# Shaping a minibinder for the ATP-cone domain of ribonucleotide reductase

A phenylalanine sits among leucines on a helical stretch of our target, offering a broad aromatic face to a partner. The target is the ATP-cone domain of ribonucleoside-diphosphate reductase subunit alpha from Helicobacter pylori, and the binder is an 82-residue minibinder that meets it with two helices.

Target sequence: ITVVKRNGRIEPLDITKIQKYTKDATDNLEGVSQSELEVDARLQFRDKITTEEIQQTLIKTAVDKIDIDTPNWSFVASRLFLYDLYHKVSG

Starting binder: SEKKALLKAIEKGLEFAAIIAKKFDDLRAKLRRRAREAEDDDDDEDEEEEAEEMEKAIEKIADKIVDILAGAAEKLIAKLDD

Here is the predicted structure of the unmutated complex.
């Protein structure tokens, strides 16, 4: 799977960058799993995915996992959302 | 330009908060249906009690999420007033 950067360059998907976000987002939360988030999100990745689409997919995947038995996914989704939001405002 | 980005970020934060609130409303509704069905069976008193405890835990989590997202929005609004 390749990623389309904002400047139009096409690069291989860099899993280590994604894992930094997902590790921080799932840190110290019961009932959630960094691996589960990454596996389920990657199933939705397609070739030529943009960095924006990767971020939105991670957020959506976490939101979709919010359920009766696993409500702490709400913290995961919120952390991912705010991290992306603050990056966009650069401030 | 900087203020436009902050306003858009505040709007997106509020939209996300609404999505999360709706999710928690749906979870509470699901738990209430489950409790009604257990009551109708009369065989599952423990399951009904467990559902009530889960609803309380879910409400506490929802309150914390709302506080987190509202706090983020307040910080962005404060930047607009600078």
């Amino acid at each position: 799977i390749t990623v389309v950067k904002r400047n139009g360059r096409i690069e291989p998907l860099d899993i280590t960058k994604i894992q930094k976000y997902t590790k921080d987002a799932t840190d110290n939360l019961e009932g959630v799993s960094q691996s589960e988030l990454e596996v389920d999100a990657r199933l939705q990745f397609r070739d030529k995915i943009t960095t924006e689409e990767i971020q939105q997919t991670l957020i959506k995947t976490a939101v979709d996992k919010i359920d009766i038995d696993t409500p702490n996914w709400s913290f995961v989704a919120s952390r991912l959302f705010l991290y992306d939001l603050y990056h966009k405002v650069s401030g | 330009s900087e203020k436009k980005a902050l306003l858009k970020a505040i709007e997106k934060g509020l939209e996300f908060a609404a999505i999360i609130a709706k999710k928690f409303d749906d979870l509470r509704a699901k738990l209430r249906r489950r409790a009604r069905e257990a009551e109708d069976d009369d065989d599952d008193e423990d399951e009904e009690e467990e559902a009530e405890e889960m609803e309380k835990a879910i409400e506490k989590i929802a309150d914390k999420i709302v506080d987190i997202l509202a706090g983020a929005a307040e910080k962005l609004i404060a930047k607009l007033d600078d």

That phenylalanine is target F81. The site also includes target F75, L82 and L85, and a loop carrying D67, I68 and D69. Every structure and outcome here is computed, and none comes from a laboratory measurement. Each variant edits the current lead, the best binder so far, and is compared with it.

## Contacts with target F75 and F81

Q: Could I61T give the binder a tighter hold on the target?

A: No, the predicted hold is looser. On the binder's second helix, I61 rests against target P71 and F75, whereas threonine reaches only F75. The smaller, more polar side chain probably covers this nonpolar patch less well.

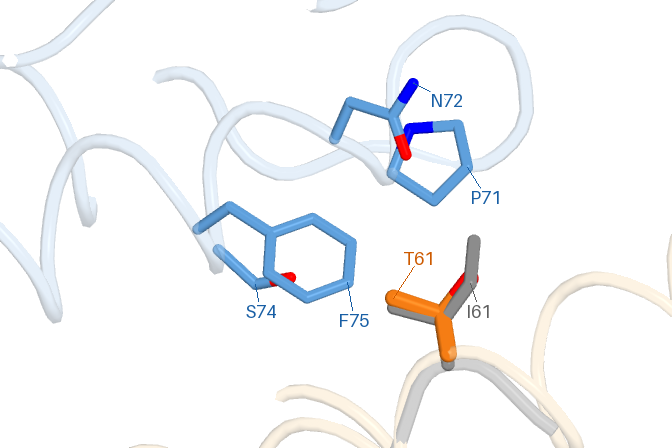
I61T beside target P71, N72, S74 and F75, with the old side chain gray, the new one orange and target residues blue. Only one of the repeated predictions is pictured each time, with dashes for its possible hydrogen bonds; the description keeps to bonds found in a majority of the models.

Q: Is the K12A variant an improvement over the current lead?

A: No, it is predicted to be on par. Lysine and alanine at this first-helix position both merely graze target F81 and L85, so there seems little to lose.

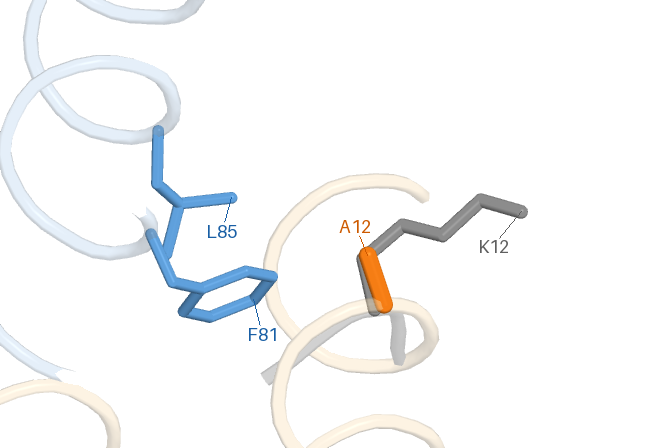
K12A with target F81 and L85.

## The target's acidic loop

Q: Relative to the current lead, is the variant with K30R and M54K a tighter or a looser binder?

A: Tighter, by prediction. On the first helix, R30 keeps the lysine's salt bridge to target D67 and its contact with target I68. On the second, K54 trades methionine's packing against target I68 for a salt bridge to target D69. Pairing both aspartates plausibly helps, though neither edit is tested alone. Both carry forward into the new lead.

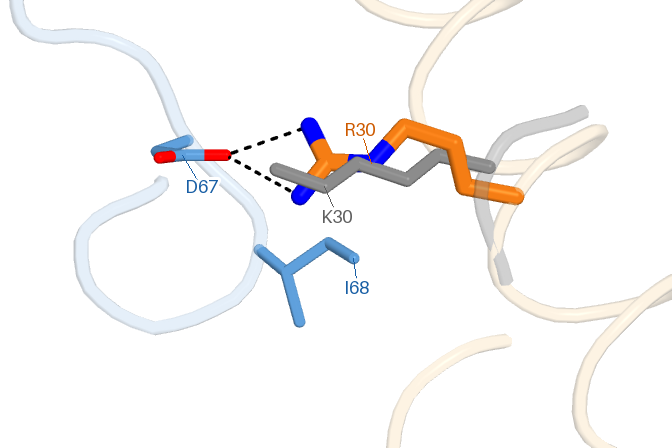
K30R with target D67 and I68.

## The first helix against target F81

Q: Which label fits F16Y: beneficial, detrimental or neutral?

A: Detrimental to predicted binding. Binder F16 lies against target A77, S78 and F81. Tyrosine keeps those contacts and adds hydrogen bonds to target S78, including its backbone. These may not repay the cost of taking a hydroxyl out of water.

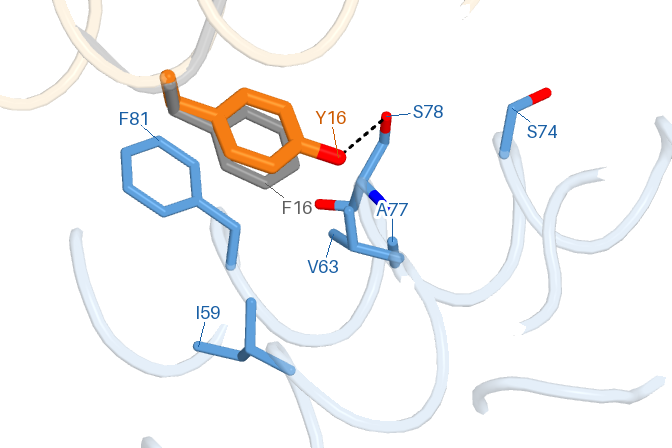
F16Y among target I59, V63, S74, A77, S78 and F81.

Q: Could G13V strengthen the binder's grip?

A: Yes, the modelled grip is tighter. Glycine hardly reaches target F81, but valine packs against the ring, and binder K12 now settles against target L85. A small hydrophobic side chain probably fills vacant space, and replacing glycine may also steady the helix. V13 joins the current lead.

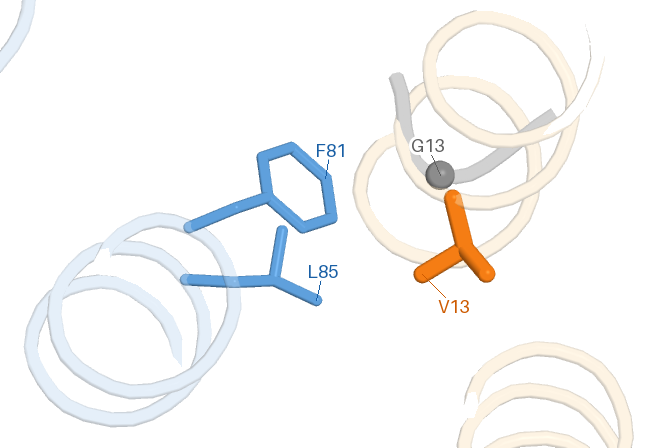
G13V with target F81 and L85.

## Around target S74 and the neighboring binder positions

Q: Does the variant with A17L and I65T improve on the current lead?

A: No, its predicted binding is level. Binder position 17 makes no lasting target contact with either side chain. On the second helix, I65 touches target S74 and F75, while T65 leaves F75 and hydrogen-bonds to S74. Binder F16 also gains target I59 and V63, and binder F24 gains target I66. The gains and the loss may cancel.

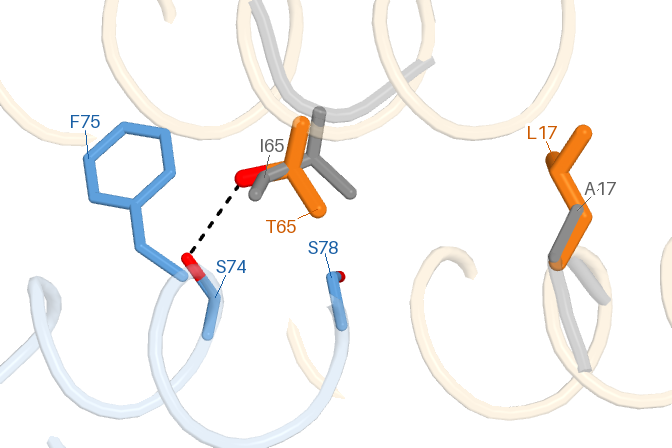
I65T and A17L, with target S74, F75 and S78.

Q: Does V66I make a tighter or a looser binder?

A: Neither; the expected affinity matches the current lead. This second-helix position has no stable contact with the target before or after, so the added carbon apparently has nothing there to grip.

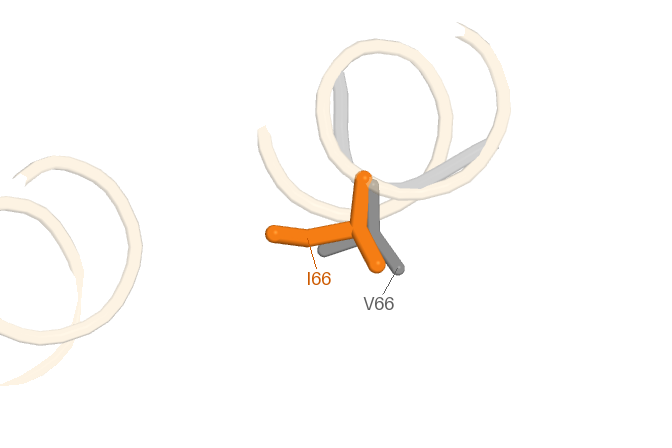
V66I, with no target residue near enough to draw.

## The first helix along target F81 and L85

Q: Is A9T beneficial, detrimental or neutral?

A: Detrimental, as modelled. Both alanine and threonine touch target L85, but with threonine, nearby binder K12 loses its own contact with that leucine. A branched, polar side chain may fit this close approach poorly.

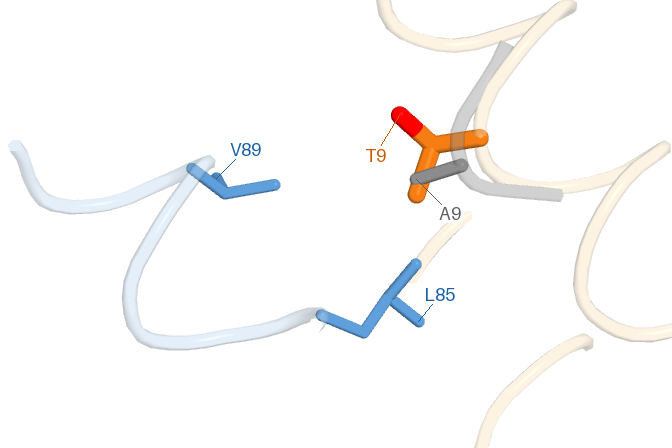
A9T with target L85 and V89.

Q: Could F16D tighten the hold?

A: No, the predicted hold is far looser. Phenylalanine covers target A77, S78 and F81, but with aspartate the binder cannot be placed with confidence, so there are no new contacts to describe. Swapping a large ring for a short, charged group is probably very costly on this mostly nonpolar surface.

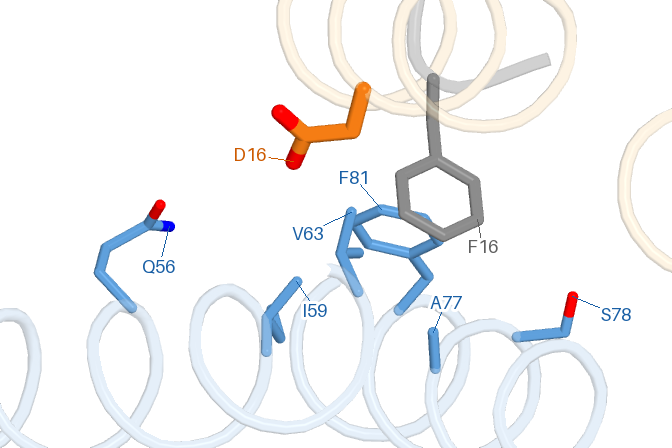
F16D with target Q56, I59, V63, A77, S78 and F81.

Q: Is the K12R variant a step forward?

A: No, it is computed to be about equal. In the current lead, binder K12 lies on target F81 and L85, near the like charge of target K88. Arginine keeps all of this and adds a salt bridge to target D84. Repulsion from that target lysine, or competition from water, may limit the bridge's value.

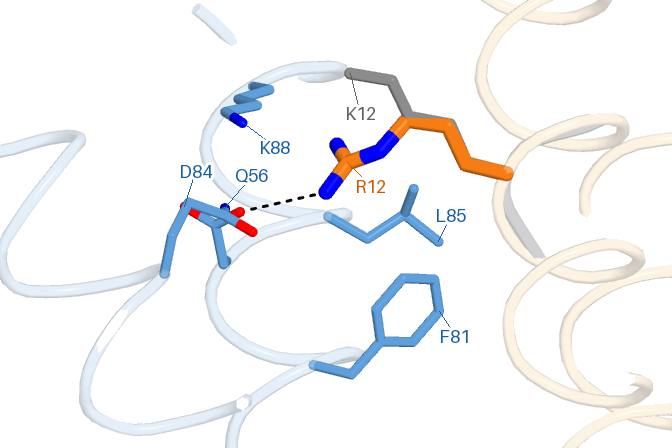
K12R with target Q56, F81, D84, L85 and K88.

## The second helix across target S74 and F75

Q: Is the variant with I61T and I65T tighter or looser than the current lead?

A: Neither, according to the prediction. Binder T61 retains target P71 and F75 this time, while T65 again exchanges F75 for a hydrogen bond to target S74. Binder F16 picks up target I59 and V63, and binder F24 picks up target I66. The earlier penalty for I61T does not appear, but both the lead and the accompanying edit differ, so the cause is uncertain.

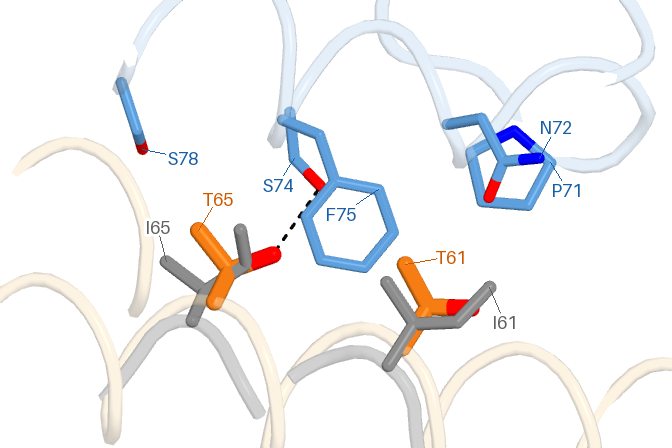
I61T and I65T with target P71, N72, S74, F75 and S78.

Q: What label suits I65T alone: beneficial, detrimental or neutral?

A: Neutral for predicted binding. Threonine gives up target F75 and hydrogen-bonds to target S74. Binder F16 exchanges target S78 for I59 and V63, and binder K23 moves from target V63 to I66. The interface seems to resettle into an equally good arrangement.

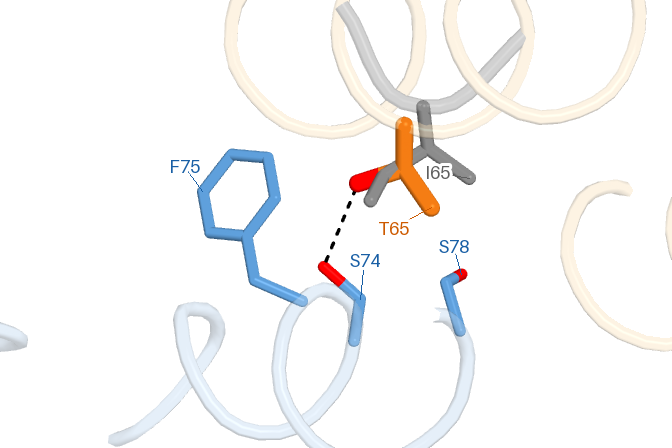
I65T with target S74, F75 and S78.

## Binder position 12 and the second helix

Q: Could K12A together with I65T give a firmer hold?

A: No, the computed hold stays similar. Binder A12 only brushes target F81 and L85, but also removes the positive charge near target K88, perhaps offsetting the lost packing. T65 makes its familiar trade of target F75 for a hydrogen bond to S74. Binder F16 shifts from target S78 to I59 and V63, and binder F24 gains target I66.

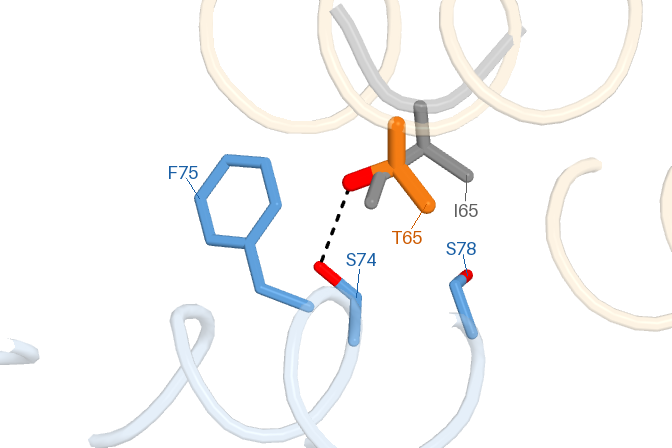
I65T with target S74, F75 and S78.

Q: Is the variant with K12A and K75A an improvement?

A: No, predicted binding is comparable. Binder A12 keeps target F81, losing both target L85 and the like-charge encounter with target K88. On the second helix, K75 only skims target Y86, and alanine has no regular contact. Neither lysine appears essential.

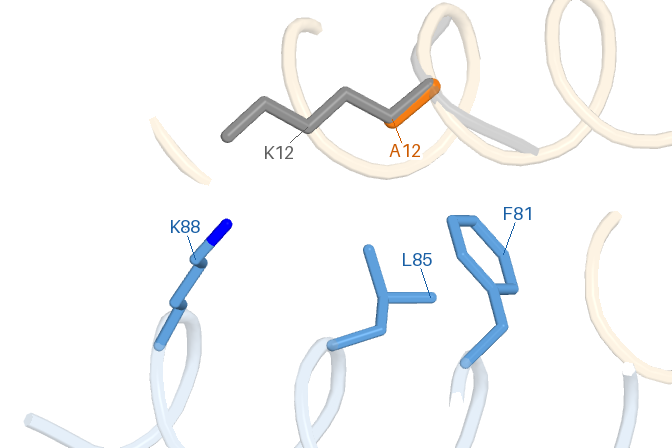
K12A with target F81, L85 and K88.

## Target L82 and the edge of the loop

Q: Does A72L leave the binder tighter or looser?

A: Much looser, in the prediction. On the second helix, A72 sits against target L82, whereas leucine meets target L85 instead. Binder K12 loses target L85, binder I68 loses target F75, and binder K23 slides from target V63 to I66. Such scattered changes suggest that the branched side chain disturbs the seating of both helices.

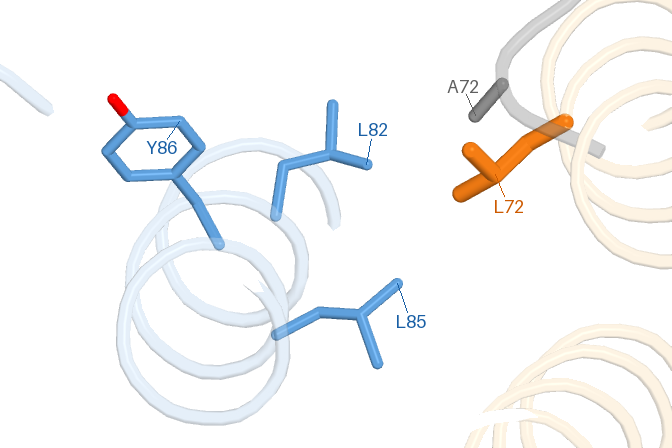
A72L with target L82, L85 and Y86.

Q: Would you call R34M beneficial, detrimental or neutral?

A: Neutral, as computed. Arginine and methionine at this first-helix position each make only glancing contact with target I68, probably too little for their chemistry to matter.

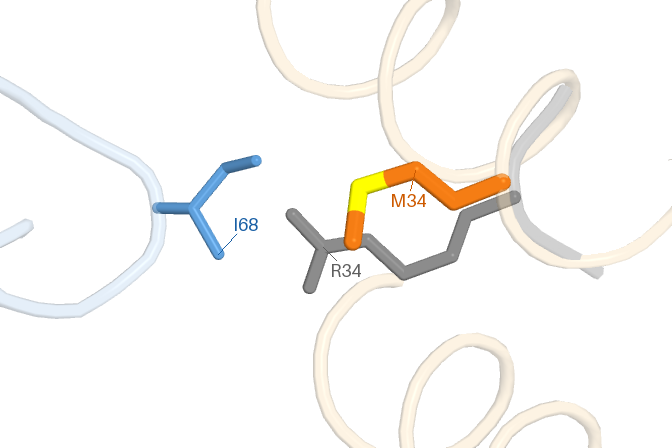
R34M with target I68.

Q: Could A72E give the binder a tighter hold?

A: No, the expected hold is much the same. Glutamate keeps alanine's contact with target L82 and also packs against and hydrogen-bonds to target Y86. Binder F24 gains target I66, while binder A9 loses target L85. Size alone therefore cannot explain the leucine result; glutamate's slimmer, flexible stem may let it reach outward.

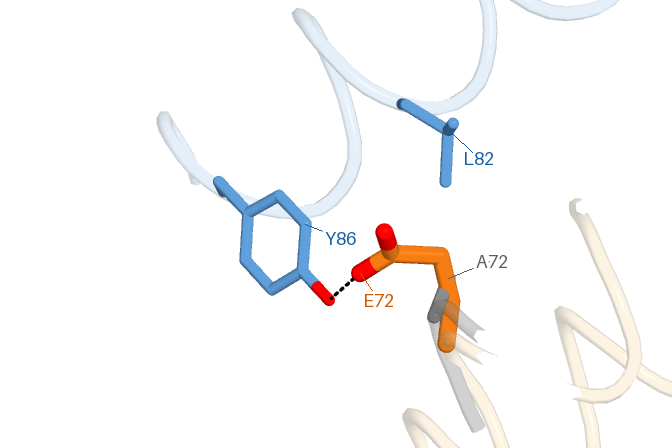
A72E with target L82 and Y86.

## What the target wants

The best design overall carries G13V, K30R and M54K. It is predicted to bind far better than the starting binder, with a confidently modelled interface.

Final binder: SEKKALLKAIEKVLEFAAIIAKKFDDLRARLRRRAREAEDDDDDEDEEEEAEEKEKAIEKIADKIVDILAGAAEKLIAKLDD

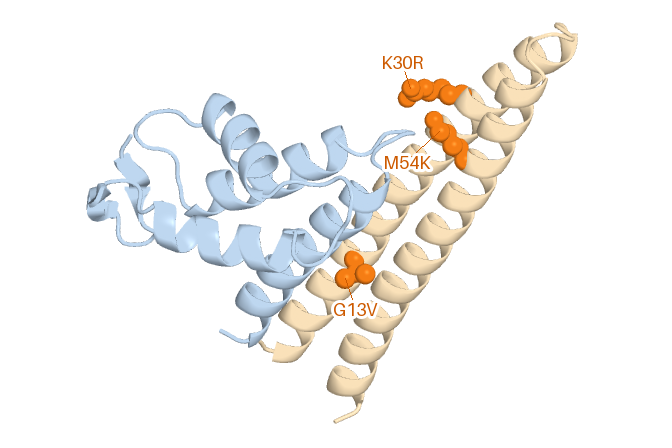
The final complex, with the target pale blue, the binder pale orange and side chains that differ from the start as orange spheres.

The predictions favor a hydrophobic center with charge pairing at the loop. Around target F81, they favor phenylalanine at binder position 16 and valine at 13. Alanine suits binder position 9 against target L85, and 72 against target L82, where glutamate is also tolerated. Binder I61, K64, I65 and I68 cover target F75, although threonine serves equally at 65. At the loop, the favored combination is binder R30 and K54 opposite target D67 and D69, while binder L27, L31 and I58 surround target I68.

The predictions argue most strongly against aspartate at binder position 16 and leucine at 72, and also against tyrosine at 16, threonine at 9 and, in the starting binder, threonine at 61. The edits tried at binder positions 12, 17, 34, 66 and 75 make little difference. An extra hydrogen bond or salt bridge does not by itself promise tighter predicted binding.